# HMA domain-containing protein from *Melioribacter*: heavy and light chain mutations

Target, HMA domain-containing protein (*Melioribacter*): MNPSGLLFIQYNQEQIYIRKCYKAYKNGGIMQNKEFKIEGMSCHHCVMAVKKELSSLDLESAEVEIGKAVVSYDESKVTEEQIKSAIEEAGYKVVES

Starting antibody Fv, heavy and light chains, each numbered sequentially: VH: EVQLQQSGPVLVKPGASVKISCKASGYDFKYYFLHWVRQSNGKSLEWIGRILARSGRTSYKHNFKDKASLTVDKSSSTAYMELHSLTSEDSAVYYCAREHLEYWGQGTTLTVSS VL: QAVVTQESALTTSPGETVTLTCRSSTGAVGEGLEANWVQEKPDHLFTGLIAGTSNRLPGVPARFSGSLIGDKAALTITGAQTEDEAIYFCALFSDDSFVFGGGTKLTVL

Everything reported here about structure or binding came out of a model; none of it was measured.

## Heavy CDR-H2 and light CDR-L1

The first design carried heavy Arg54Gln, in CDR-H2. Basically, Arg54Gln was predicted to push binding downward. In the parent sequence, heavy Arg54 lay against target Glu88 and formed a salt bridge with target Glu89. The model gave no reliable placement for the glutamine, so its contacts could not be read. Glutamine is polar but uncharged, and the loss of a positive charge beside two acidic residues probably mattered. The parent sequence stayed as it was.

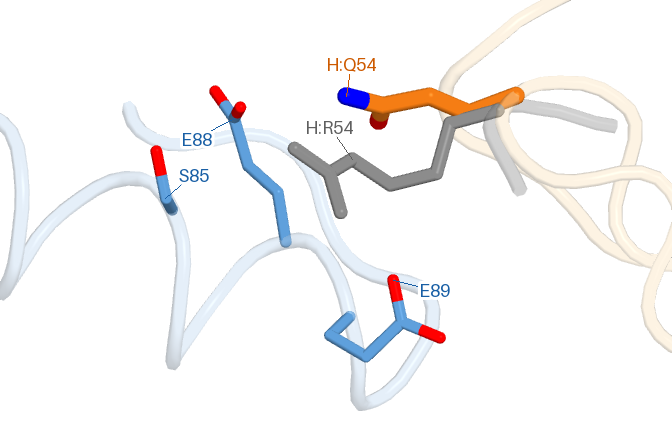
Close-up of heavy Arg54Gln with target Ser85, Glu88 and Glu89; the old side chain is gray, the new one orange and the target's residues blue. Only one of the repeated predictions is pictured each time, with dashes for its possible hydrogen bonds; the description keeps to bonds found in a majority of the models.

The next design carried light Glu34Asp, in CDR-L1. All told, the Glu34Asp variant was predicted to bind the target more weakly. The light Glu34 side chain had hydrogen-bonded to the backbone of target His44 and His45 while resting against His44. No trustworthy pose was available for the aspartate. The mutation kept the negative charge but shortened the side chain, so reduced reach is a likely reason. The parent sequence was kept.

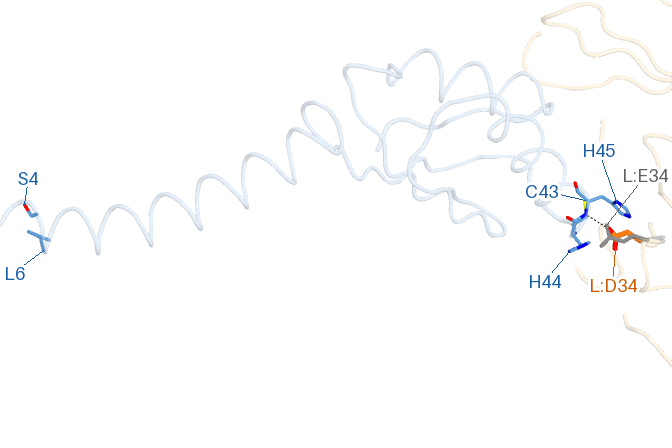
Close-up of light Glu34Asp with target Ser4, Leu6, Cys43, His44 and His45.

Heavy Arg54Ser returned to the CDR-H2 position facing target Glu88 and Glu89. Checked in silico, Arg54Ser looked like a binder downgrade. The arginine it replaced had paired its charge with Glu89 and covered part of Glu88. Serine is both small and neutral, so it could offer neither the charge nor the same reach, which probably explains the loss. The modelled pose was too uncertain to show what serine touched instead. The parent sequence did not change.

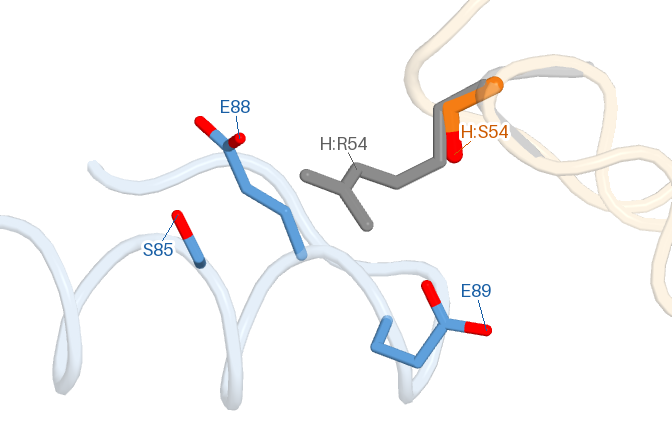
Close-up of heavy Arg54Ser with target Ser85, Glu88 and Glu89.

One residue along in CDR-H2, the next design carried heavy Ser55Tyr. Basically, Ser55Tyr was predicted to push binding downward. Heavy Ser55 had made a hydrogen bond to target Glu89. Tyrosine also has a hydroxyl group, so polarity alone does not account for the result; its much larger ring may have been hard to fit here. The model did not settle on a dependable position for it. The parent sequence remained the starting one.

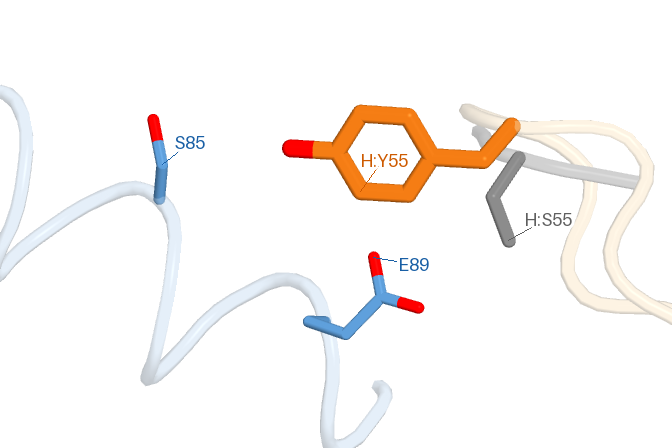
Close-up of heavy Ser55Tyr with target Ser85 and Glu89.

## Light CDR-L3 and the loops around it

Two neighbouring CDR-L3 mutations came together: light Phe93His + Ser94Tyr. All told, the Phe93His + Ser94Tyr variant was predicted to bind the target more strongly. Light Phe93 had rested against target His45, and His93 did the same. Neither Ser94 nor Tyr94 held a steady contact with the target. Elsewhere, heavy Arg57 gained a salt bridge with target Glu53 and contact with Glu89, while heavy Asp28 kept its salt bridge with target Lys93 but no longer lay against it. The added charge pairing may have helped, though the contacts do not show how the light chain mutations caused it, or which one mattered. Both were carried forward in the new parent sequence.

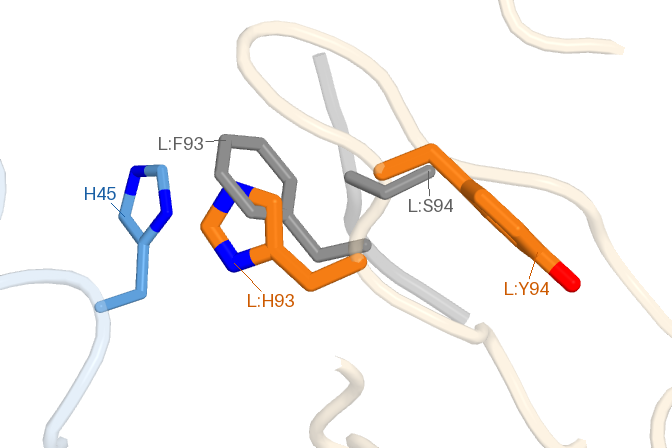
Close-up of light Phe93His + Ser94Tyr with target His45.

Heavy Asp28Asn + Arg57Lys changed one charged residue in CDR-H1 and another in CDR-H2. Checked in silico, Asp28Asn + Arg57Lys looked like a severe binder downgrade. In the parent sequence, heavy Asp28 paired with target Lys93, and heavy Arg57 paired with target Glu53 and Glu89, also hydrogen-bonding to the Glu89 backbone. Asparagine gives up the negative charge that suited Lys93, a plausible part of the loss. Lysine keeps its positive charge, so its share is unclear. With no dependable pose and both mutations present, neither could be singled out. The parent sequence held.

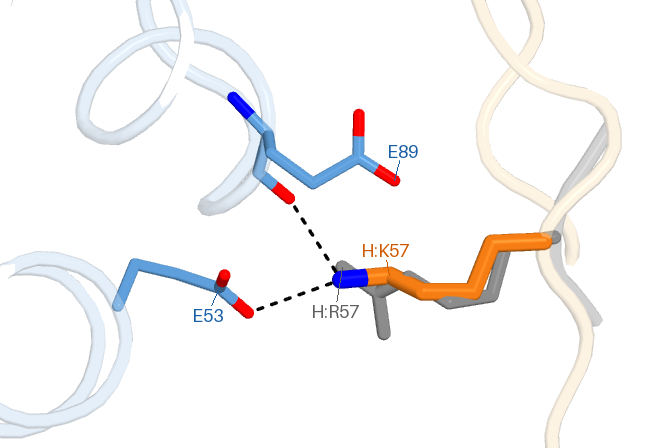
Close-up of heavy Arg57Lys with target Glu53 and Glu89.

Light Gly52Ile was a CDR-L2 mutation. Basically, Gly52Ile was predicted to push binding sharply downward. Light Gly52 had only grazed target Ser42 and Cys43. Glycine has no side chain to speak of, whereas isoleucine is bulky, so crowding against this stretch of the target is a reasonable inference. The new residue's position was not modelled with confidence, leaving any clash unconfirmed. The parent sequence again went forward unchanged.

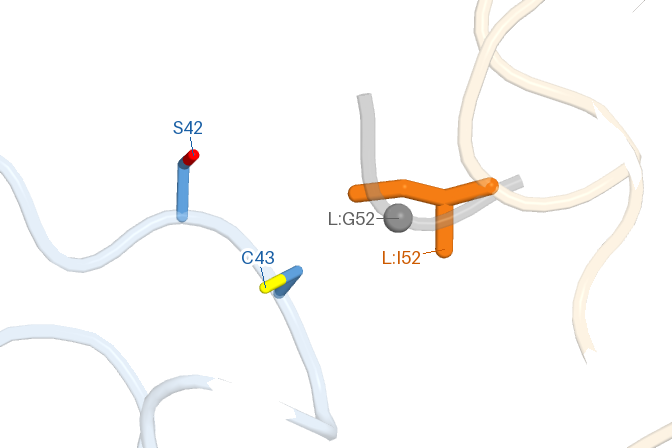
Close-up of light Gly52Ile with target Ser42 and Cys43.

Light Glu34Ile placed a greasy side chain at the CDR-L1 position already tested with aspartate. All told, the Glu34Ile variant was predicted to bind the target much more weakly. Light Glu34 had rested against target Cys43 and His44 and hydrogen-bonded to the backbone of His44 and His45. Isoleucine's side chain cannot form hydrogen bonds, which probably cost the design those links. Its own contacts were unresolved. The parent sequence, with Glu34, was retained.

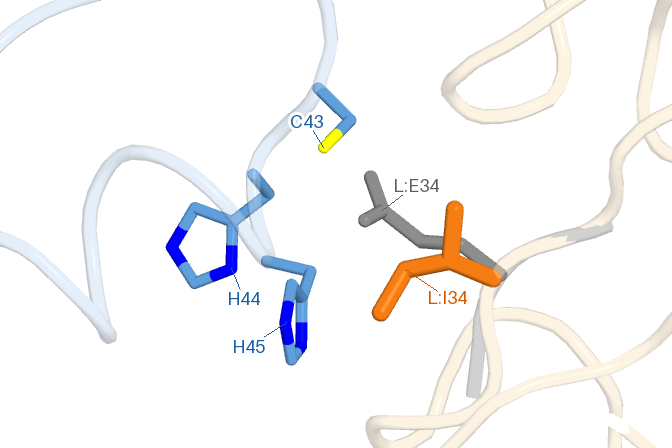
Close-up of light Glu34Ile, laid onto the earlier design's pose, with target Cys43, His44 and His45.

## Heavy CDR-H1 and CDR-H2, with their light chain partners

Heavy Asp28Tyr altered CDR-H1 opposite target Lys93. Checked in silico, Asp28Tyr looked like a severe binder downgrade. Heavy Asp28 had formed a salt bridge with the lysine. Tyrosine is larger and normally uncharged, so it could not replace that pairing of opposite charges, the likeliest reason for the drop. What the ring did instead was not clear from the model. The mutation was not carried forward.

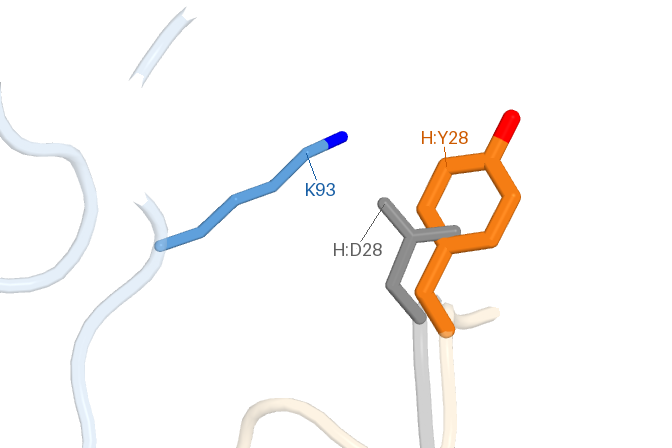
Close-up of heavy Asp28Tyr with target Lys93.

Heavy Arg54Asn tested another neutral side chain in CDR-H2. Basically, Arg54Asn was predicted to push binding sharply downward. As before, the parent's Arg54 covered target Glu88 and formed a salt bridge with Glu89. Asparagine is polar, but shorter than arginine and uncharged; losing the charge again offers a simple explanation, in line with the glutamine and serine results. Its placement was too doubtful to describe new contacts. Arg54 stayed in the parent sequence.

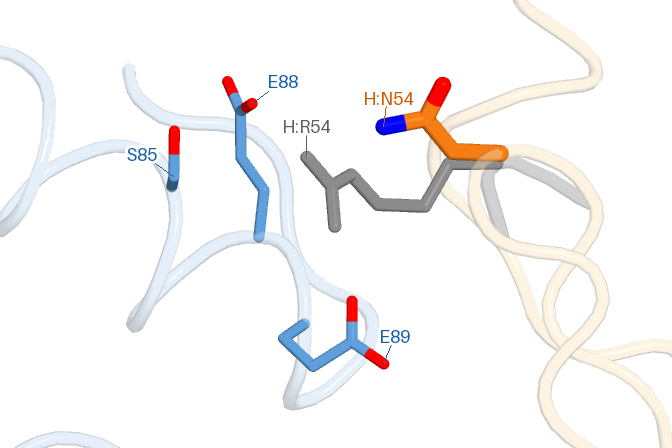
Close-up of heavy Arg54Asn with target Ser85, Glu88 and Glu89.

Heavy Leu52Met + light Asp95Glu paired a CDR-H2 mutation with one in CDR-L3. All told, the Leu52Met + Asp95Glu variant was predicted to bind the target much more weakly. Heavy Leu52 had rested against target Glu89, while light Asp95 used its backbone to hydrogen-bond to target His45. Both replacements were chemically mild: one hydrophobic residue for another, and one acid for a longer one. The known contacts therefore do not explain so large a drop, and no reliable pose filled the gap. Neither mutation could be blamed separately, and the parent sequence was kept.

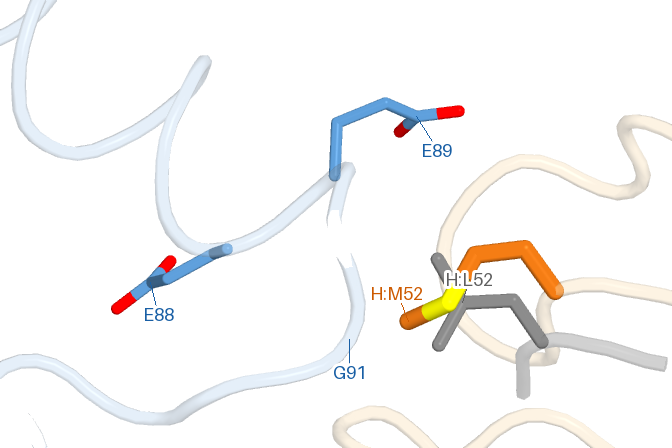
Close-up of heavy Leu52Met with target Glu88, Glu89 and Gly91.

Heavy Phe33Leu + light Glu34Gln touched CDR-H1 and CDR-L1 together. Checked in silico, Phe33Leu + Glu34Gln looked like a severe binder downgrade. Heavy Phe33 had lain against target Gly91, and light Glu34 had held the backbone of target His44 and His45. Leucine removed an aromatic ring; glutamine removed a negative charge while remaining polar and similar in size. Either change may have contributed, but the pair cannot be separated, and the new contacts were not resolved. Neither went forward.

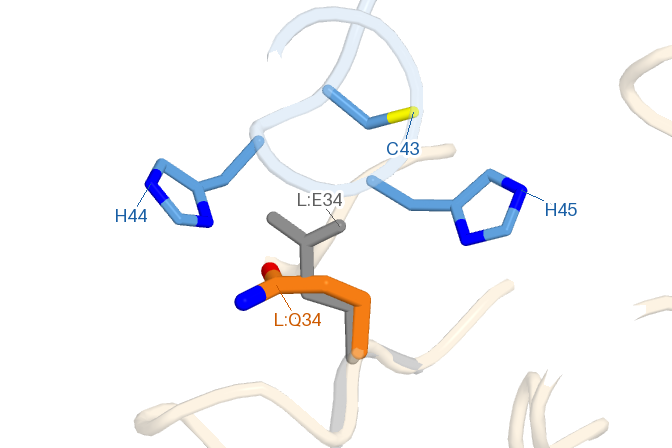
Close-up of light Glu34Gln, laid onto the earlier design's pose, with target Cys43, His44 and His45.

Heavy Asp28Ile + light His93Asn combined CDR-H1 and CDR-L3. Basically, Asp28Ile + His93Asn was predicted to push binding sharply downward. Heavy Asp28 had paired with target Lys93, and light His93 had rested against target His45. Isoleucine carries no charge to answer the lysine, which probably hurt. Asparagine lacks the histidine ring, but its separate effect is unknown. The model offered no firm position for either replacement, and the parent sequence stood.

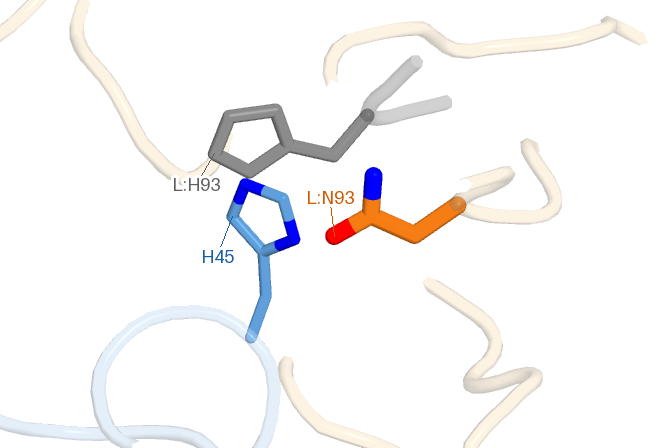
Close-up of light His93Asn with target His45.

## Light CDR-L2 beside heavy CDR-H2

Light Gly52Tyr + Asn55Phe placed two aromatic residues in CDR-L2. All told, the Gly52Tyr + Asn55Phe variant was predicted to bind the target much more weakly. Light Gly52 had only brushed target Ser42 and Cys43, while the Asn55 side chain hydrogen-bonded to the Ser42 backbone and rested against that residue. Phenylalanine cannot make such a hydrogen bond, and tyrosine adds bulk where there was none; both may have contributed. Their contacts remained unreadable, and the parent sequence was unchanged.

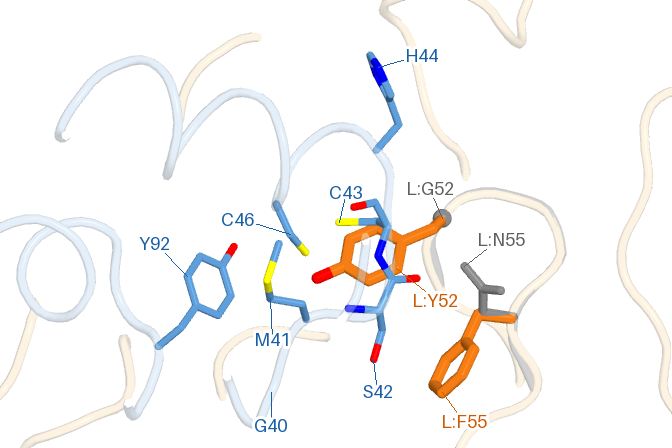
Close-up of light Gly52Tyr + Asn55Phe, laid onto the earlier design's pose, with target Gly40, Met41, Ser42, Cys43, His44, Cys46 and Tyr92.

Heavy Leu52Phe + Arg54Ile changed two CDR-H2 residues. Checked in silico, Leu52Phe + Arg54Ile looked like a severe binder downgrade. Heavy Leu52 had lain against target Glu89, and heavy Arg54 had engaged both Glu88 and Glu89. Isoleucine put an uncharged, hydrophobic side chain beside two acids, a probable contributor, since other neutral residues at position 54 also fared poorly. The effect of phenylalanine could not be isolated, nor its pose trusted. The parent sequence kept Leu52 and Arg54.

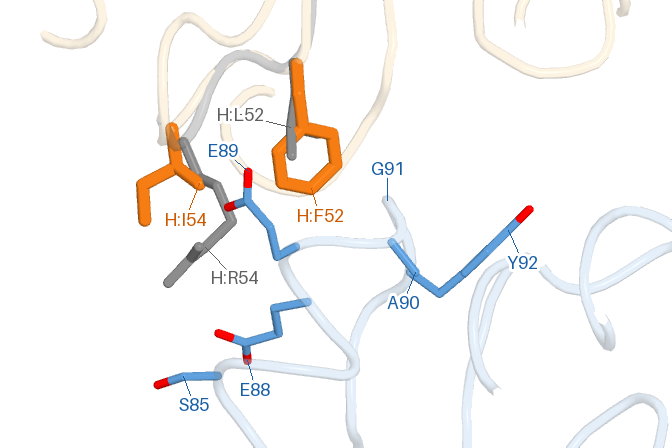
Close-up of heavy Leu52Phe + Arg54Ile, laid onto the earlier design's pose, with target Ser85, Glu88, Glu89, Ala90, Gly91 and Tyr92.

Light Leu57Phe was a single mutation in CDR-L2. Basically, Leu57Phe was predicted to push binding nowhere. Light Leu57 had made only slight contact with target Ser42, and Phe57 made no steady contact at all. Light Asn55 also stopped resting against Ser42. Both residues are hydrophobic, and so little was at stake at position 57 that a near-neutral result is unsurprising. The mutation was not adopted.

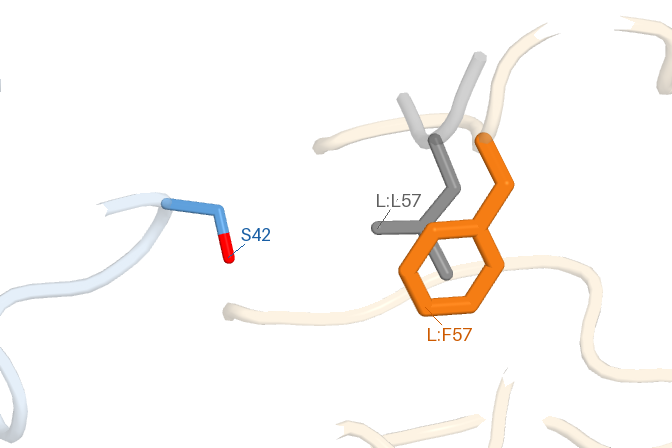
Close-up of light Leu57Phe with target Ser42.

## Heavy CDR-H1 around target Ala90 and Gly91

Heavy Phe33Trp + light Gly32Asp combined CDR-H1 and CDR-L1. All told, the Phe33Trp + Gly32Asp variant was predicted to bind the target more strongly. Heavy Phe33 had rested against target Gly91; the Trp33 side chain instead hydrogen-bonded to the backbone of target Ala90. Heavy Leu52 also gained contact with Gly91. Light Gly32 had no steady contact, and Asp32 only skimmed target His45. Tryptophan is aromatic like phenylalanine but can also hydrogen-bond, a likely advantage, although the aspartate's share was not isolated. Both mutations joined the parent sequence.

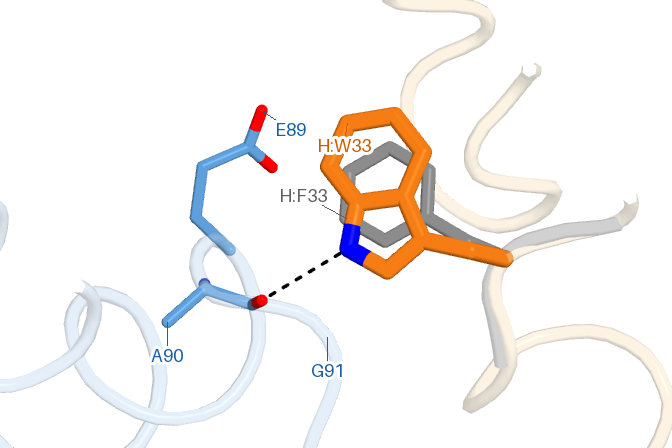
Close-up of heavy Phe33Trp with target Glu89, Ala90 and Gly91.

Heavy Tyr32Gly stripped a large side chain from CDR-H1. Checked in silico, Tyr32Gly looked like a major binder upgrade. Heavy Tyr32 had made only marginal contact with target Glu39 and Gly91, whereas Gly32 formed a backbone-to-backbone hydrogen bond with Gly91. Heavy Trp33 gained contact with target Ala90, and heavy Glu99 now hydrogen-bonded to target Tyr92 and lay against it. Heavy His100 lost its packing against target Ser42. Removing the bulky ring may have allowed a closer fit. The mutation entered the parent sequence.

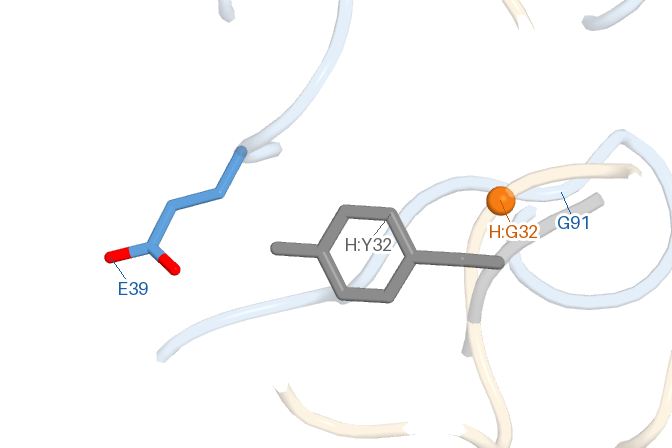
Close-up of heavy Tyr32Gly with target Glu39 and Gly91.

The best design overall was this last one, with heavy Tyr32Gly + Phe33Trp and light Gly32Asp + Phe93His + Ser94Tyr. It was predicted to bind far more strongly than the starting antibody.

Final heavy and light chains: VH: EVQLQQSGPVLVKPGASVKISCKASGYDFKYGWLHWVRQSNGKSLEWIGRILARSGRTSYKHNFKDKASLTVDKSSSTAYMELHSLTSEDSAVYYCAREHLEYWGQGTTLTVSS VL: QAVVTQESALTTSPGETVTLTCRSSTGAVGEDLEANWVQEKPDHLFTGLIAGTSNRLPGVPARFSGSLIGDKAALTITGAQTEDEAIYFCALHYDDSFVFGGGTKLTVL

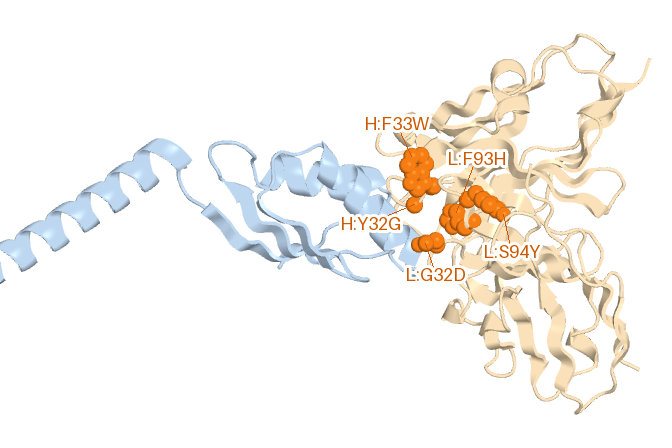
The whole final complex, with the target pale blue, the binder pale orange and the side chains that differ from the start shown as orange spheres.

## What this target wants from a binder

The predictions favor a heavy chain that matches the charges on the target. Arginine at heavy 54 suits target Glu88 and Glu89, and every neutral replacement there was predicted to weaken binding, though isoleucine was tested only alongside another mutation. Heavy Arg57 answers Glu53 and Glu89, but its lysine swap was never tested alone. Heavy Asp28 suits Lys93; tyrosine did poorly there by itself, and asparagine and isoleucine did poorly in combinations.

Small residues are favored at heavy 55, where serine reaches Glu89, and at heavy 32, where glycine meets the Gly91 backbone. Next to it, an aromatic residue that can also hydrogen-bond looks promising at heavy 33, with the caution that tryptophan arrived together with a light chain mutation. Heavy Leu52 is best left alone for now, since both of its replacements came in losing pairs.

On the light chain, Glu34 should stay: it combines length, charge and hydrogen bonding to the His44 and His45 backbone, and neither a shorter acid nor a greasy residue served as well. Gly52 favors staying small, and Asn55 offers a polar link to Ser42. Histidine at light 93 fits against His45, but its benefit was not separated from that of Tyr94. Light 57 appears tolerant. Above all, the predictions advise against neutral residues in place of the charged heavy contacts, and against bulk where glycine or serine sits close to the target.